# Swaps in an antibody Fv against uracil-DNA glycosylase

The target was uracil-DNA glycosylase from Bdellovibrionota: MKPNCSKCKHYYITFNQDTPRGCRAYRIQSASSPLQVIRNANSGQDCLGFELKDREKEKKKKDLNDPRYWQA

The starting Fv, numbered sequentially along each chain, was: VH: QVQLVQSGAEVKKPGSSVKVSCKASGGFSRGTIIHWVRQAPGQGLEWMGGILVETGTTDYNQRFKGRVTITADESTSTAYMELSSLRSEDTAVYYCARAANDDSGVDVIEYWGQGTLVTVSS VL: DIVMTQTPLSLSVTPGQPASISCRSSQSLVEDDDALELHWYLQKPGQSPQLLIYFYDDLDSGVPDRFSGSGSGTDFTLKISRVEAEDVGVYYCMQLLNFPYTFGQGTKLEIK

All structures and binding effects were computed rather than measured, and may be mistaken.

## Trial 1: heavy I to W at position 33, T to Y at 57, D to W at 102, V to Q at 106

Heavy I33 lay against target I13 and F15, and heavy T57 against F15. Heavy V106 grazed the target, while D102 had no steady partner. The variant scored below the start, which remained the incumbent. No reliable pose emerged to explain why.

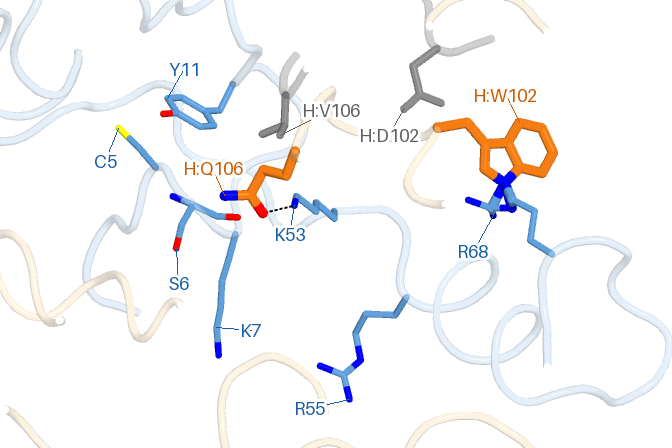
Heavy Q106 and W102 near target Y11, K53 and R55, with old side chains gray, new ones orange and the target blue. Dashes in these pictures mark polar contacts in a single prediction; a bond that most other predictions lack is treated as absent in the text.

## Trial 2: heavy D to T at position 103; light D to T at 33, L to I at 97

Heavy D103 was unengaged, light D33 formed a salt bridge with target K2, and the light L97 backbone hydrogen-bonded to target R21. The swaps were predicted to be neutral and were dropped. Light I97 kept the backbone bond, but the K2 bridge and one from light E31 to R21 disappeared, suggesting neither was essential.

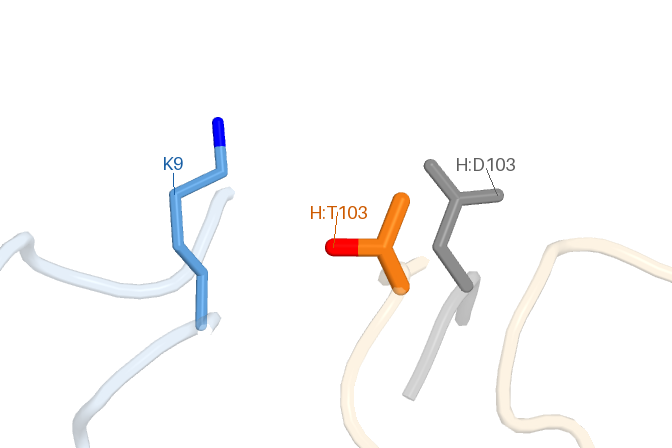
Heavy T103 near target K9.

## Trial 3: heavy V to P at position 106; light E to D at 31, N to H at 98

Heavy V106 grazed target Y11 and K53. Light E31 contacted target R21, S32 and S33, and light N98 hydrogen-bonded to R21. This variant ranked higher and became the incumbent. The pose shifted, bringing heavy P106, L52 and N101 against target R55, T14 and Y12, respectively, while both swapped light residues lost contacts. Proline may have stiffened CDR-H3 usefully, although its effect was not isolated.

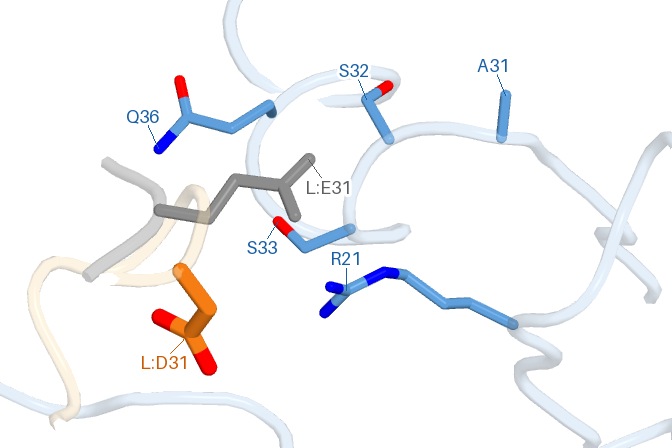
Light D31 near target R21, S32 and S33.

## Trial 4: heavy S to F at position 29, R to E at 30, D to E at 102

Heavy S29 lacked a partner, R30 rested on target R24, and the heavy D102 backbone bonded to target K53. The calculation disfavored the swaps. No new residue held a contact, and heavy S104 lost its backbone bond to target R55. Reversing the charge beside R24 apparently sacrificed packing without creating a salt bridge.

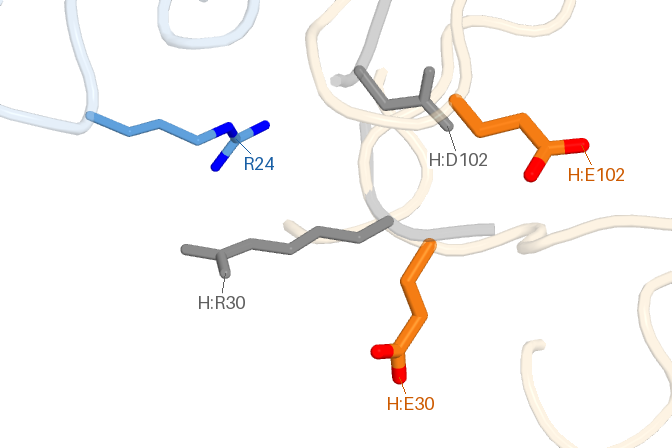
Heavy E102 and E30 with target R24.

## Trial 5: heavy G to F at position 50, T to W at 57, P to Y at 106; light A to S at 35

Heavy G50 and T57 bordered target F15, heavy P106 met target R55, and light A35 brushed target N4. The variant ranked far lower and could not be placed reliably. Three added aromatics may have crowded the interface.

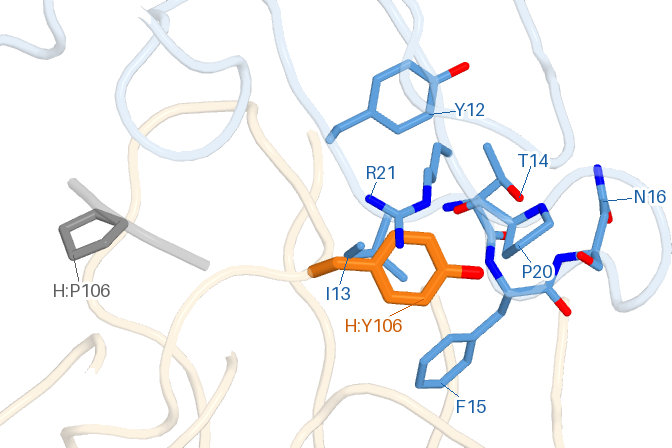
Heavy Y106, overlaid on the earlier pose, with target Y12, I13 and F15.

## Trial 6: heavy E to W at position 54, N to F at 101, S to W at 104, E to W at 110

Heavy E54 and E110 paired with target R24 and R55, while heavy N101 and S104 bonded to the target backbone. Binding was predicted to be much weaker. The pose was uncertain, but trading two salt bridges for bulky rings was plausibly costly.

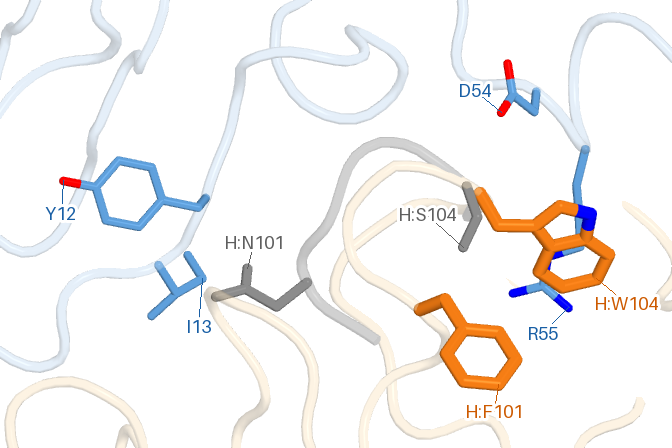
Heavy F101 and W104, overlaid on the earlier pose, with target Y12, I13, D54 and R55.

## Trial 7: heavy R to K at position 30, L to F at 52, D to E at 59, N to P at 101

The old residues touched, in order, target R24, T14, F15 with Q17, and Y12 with I13. The variant scored far below the incumbent, without a dependable pose. Proline lacks asparagine's side-chain amide, so the bond to the target I13 backbone may have been lost.

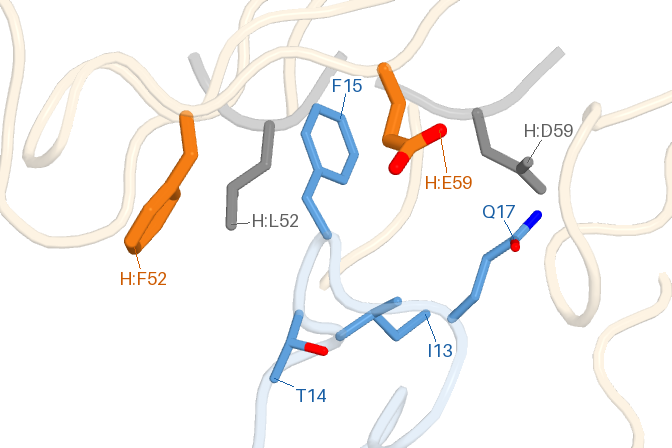
Heavy E59 and F52 near target T14, F15 and Q17.

## Trial 8: heavy G to M at position 50, T to R at 57; light D to T at 33

Both heavy residues bordered target F15, and light D33 now hydrogen-bonded to target C5, S33 and Q36. The set was predicted to be deleterious. With the pose unresolved, crowding around F15 was only a possible cause.

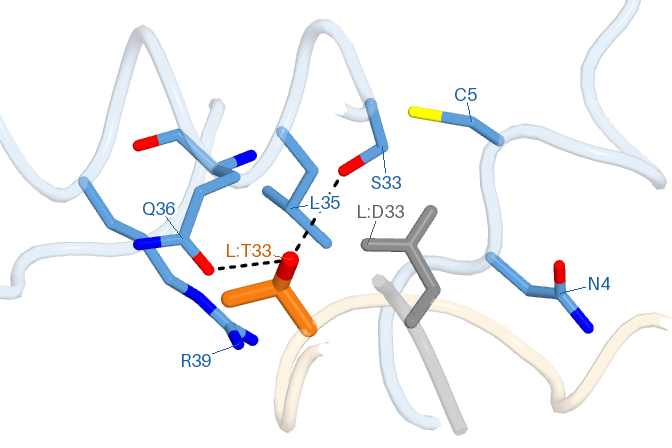
Light T33 near target C5, S33 and Q36.

## Trial 9: heavy T to L at position 58; light D to Y at 34, F to Y at 55

Heavy T58 skimmed target F15, light D34 paired with target K2, and light F55 rested on target S6. Predicted to bind more tightly, the variant became the incumbent. Light Y34 covered target Y11, R21 and S33, hydrogen-bonding to the last two. Light Y55 also reached target K7, and light D33 bridged to target R39. The broader packing probably helped.

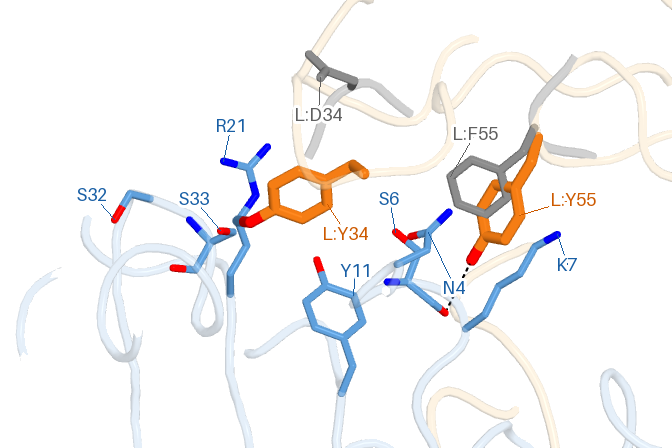
Light Y34 and Y55 near target S6, K7, Y11 and R21, with the old binder overlaid on the new pose.

## Trial 10: heavy T to Y at position 57, G to Q at 105; light D to M at 33

Heavy T57 touched target F15, heavy G105 grazed target K53 and R55, and light D33 paired with target R39. The swaps were strongly disfavored by the calculation. Heavy Y57 added target N16, but light M33 displaced light Y34 from target R21 and S33. That competition and the lost salt bridge likely hurt.

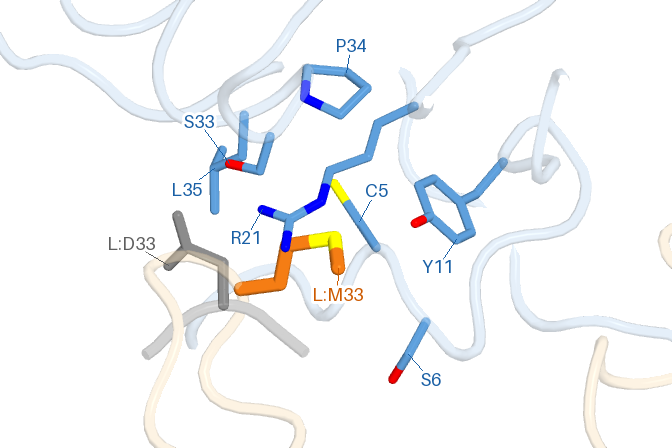
Light M33 near target C5, Y11, R21 and S33.

## Trial 11: heavy D to G at position 103, E to Q at 110; light Y to G at 34

Heavy D103 contacted target K9 and D54, heavy E110 paired with target R55, and light Y34 covered target Y11 and R21. The result ranked far lower. Heavy G103 kept only its backbone bond to target D54, heavy Q110 lost the salt bridge, and light G34 held nothing. Lost packing and charge pairing probably both contributed.

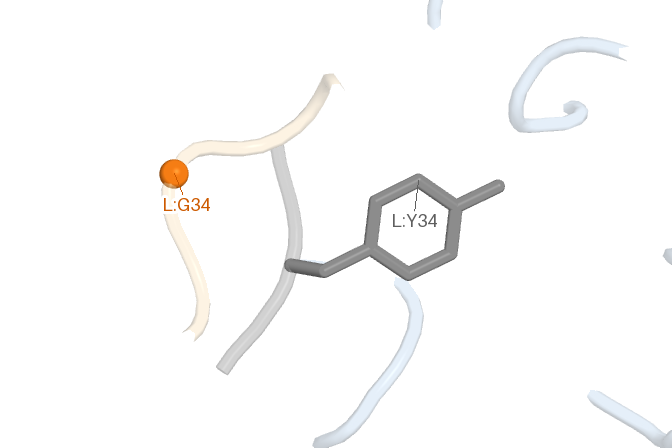
Light G34, with the old binder overlaid on the new pose.

## Trial 12: heavy R to T at position 30, N to H at 101; light D to I at 32, F to T at 99

Heavy R30 touched target R24, heavy N101 target Y12 and I13, and light F99 target F15 and Q17; light D32 was free. Much weaker binding was predicted. Heavy H101 disengaged and light T99 retained only F15, again suggesting that the asparagine anchored CDR-H3.

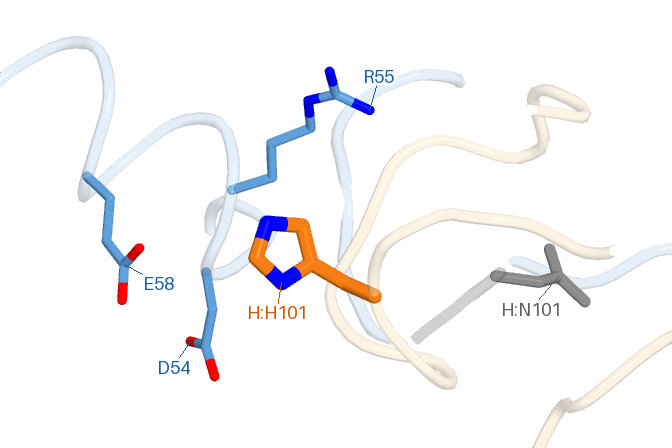
Heavy H101 with target D54, R55 and E58, the old binder overlaid on the new pose.

## Trial 13: heavy T to P at position 57, G to R at 105, E to R at 110; light Y to W at 101

Heavy T57 and light Y101 bordered target F15, while heavy G105 grazed target R55 and heavy E110 paired with it. The variant scored far below the incumbent. Although no trustworthy pose resulted, the new arginines may have repelled R55.

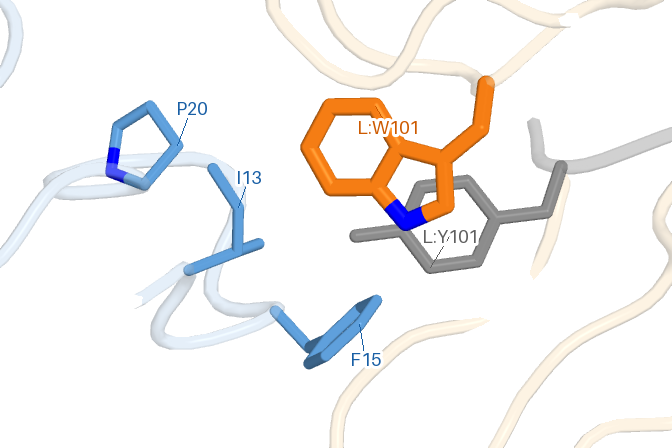
Light W101 near target I13, F15 and P20.

## Trial 14: heavy E to S at position 54, D to E at 102, S to V at 104

Heavy E54 paired with target R24, and the heavy D102 and S104 backbones bonded to target K53 and R55. These swaps were predicted to be strongly deleterious. The pose was indeterminate, leaving removal of the acid facing R24 as one candidate cause.

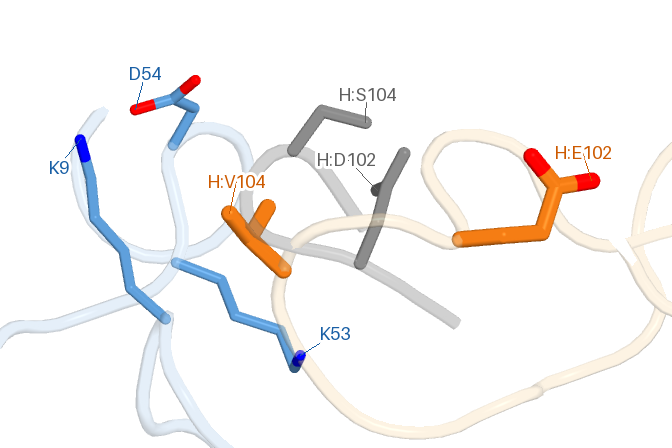
Heavy V104 and E102, overlaid on the earlier pose, with target K9, K53 and D54.

## Trial 15: heavy L to I at position 52, L to Y at 58; light D to S at 31, D to L at 33

Heavy L52 met target T14 and F15, and heavy L58 skimmed F15. Light D31 and D33 paired with target R21 and R39. The calculation strongly disfavored this set. The heavy replacements kept their contacts, while light L33 settled on target Y11, R21 and S33. That packing apparently could not replace two salt bridges.

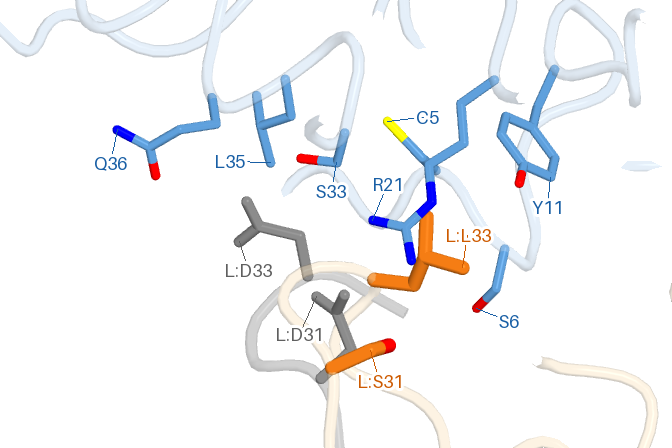
Light L33 and S31 near target Y11, R21 and S33.

## Trial 16: heavy R to K at position 30, L to S at 58, D to E at 103; light Y to V at 34

Heavy R30 touched target R24, heavy L58 skimmed target F15, and heavy D103 contacted target K9 and the like-charged D54. Light Y34 covered target Y11, R21 and S33. The variant scored above the incumbent and replaced it. Heavy E103 kept its contacts without the close charge opposition, perhaps through its longer reach. Light V34 still covered Y11 and R21, and its neighbors gained backbone bonds to target C5 and S6.

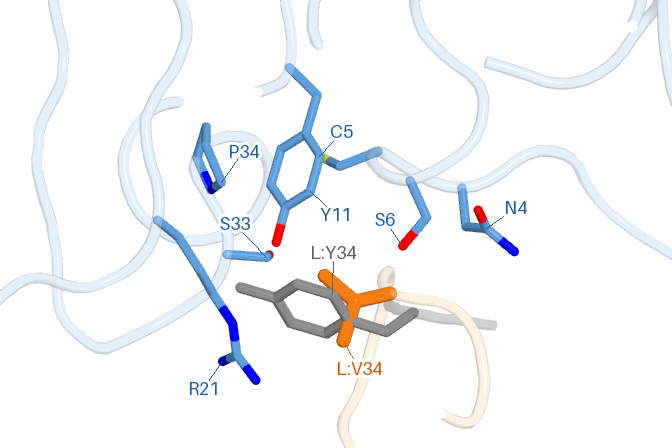
Light V34 near target C5, S6, Y11 and R21.

## Trial 17: heavy K to I at position 30, E to D at 54, E to D at 103; light V to D at 34

Heavy K30 and E54 engaged target R24, heavy E103 target K9 and D54, and light V34 target Y11 and R21. The variant ranked far lower. Heavy I30, heavy D54 and light D34 all disengaged, and heavy D103 again approached the charge of target D54. Aspartate seemed too short at both heavy positions.

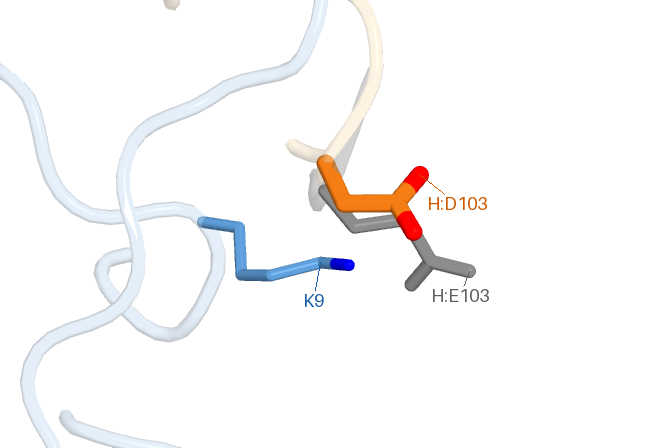
Heavy D103 near target K9.

## The final design and what the predictions favored

The best design came from trial 16, combined the surviving swaps of trials 3, 9 and 16, and scored far above the start, with a moderately confident interface: VH: QVQLVQSGAEVKKPGSSVKVSCKASGGFSKGTIIHWVRQAPGQGLEWMGGILVETGTSDYNQRFKGRVTITADESTSTAYMELSSLRSEDTAVYYCARAANDESGPDVIEYWGQGTLVTVSS VL: DIVMTQTPLSLSVTPGQPASISCRSSQSLVDDDVALELHWYLQKPGQSPQLLIYYYDDLDSGVPDRFSGSGSGTDFTLKISRVEAEDVGVYYCMQLLHFPYTFGQGTKLEIK

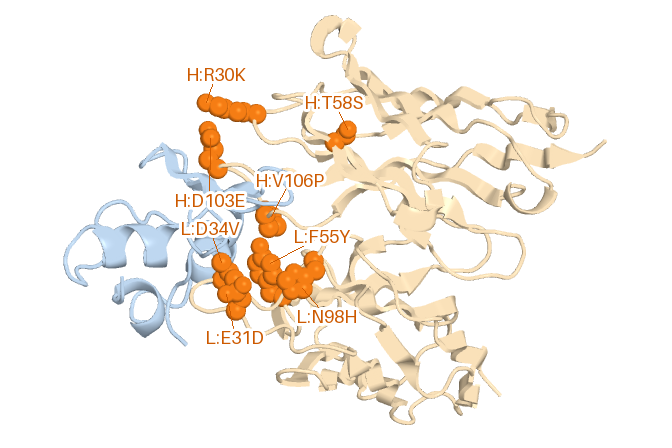
The final complex, with the target pale blue, the binder pale orange and changed side chains as orange spheres.

Because swaps always came in groups, preferences at single positions remained inferences. The predictions favored acids facing the target's arginines: glutamate at heavy 54 and 110 for R24 and R55, and aspartate at light 31 and 33 for R21 and R39. Light D58 and D60 supplied further, untested salt bridges.

They also favored heavy N101, E103 and P106 in a CDR-H3 bonded to the target backbone, valine or tyrosine at light 34 against target Y11 and R21, and light Y55 against target S6 and K7. Target F15 was enclosed by heavy I33, H35, W47, T57 and D59 with light F99 and Y101. The calculation disfavored sets that added bulk around F15, stripped the paired acids of their charge, or removed the packing at light 34.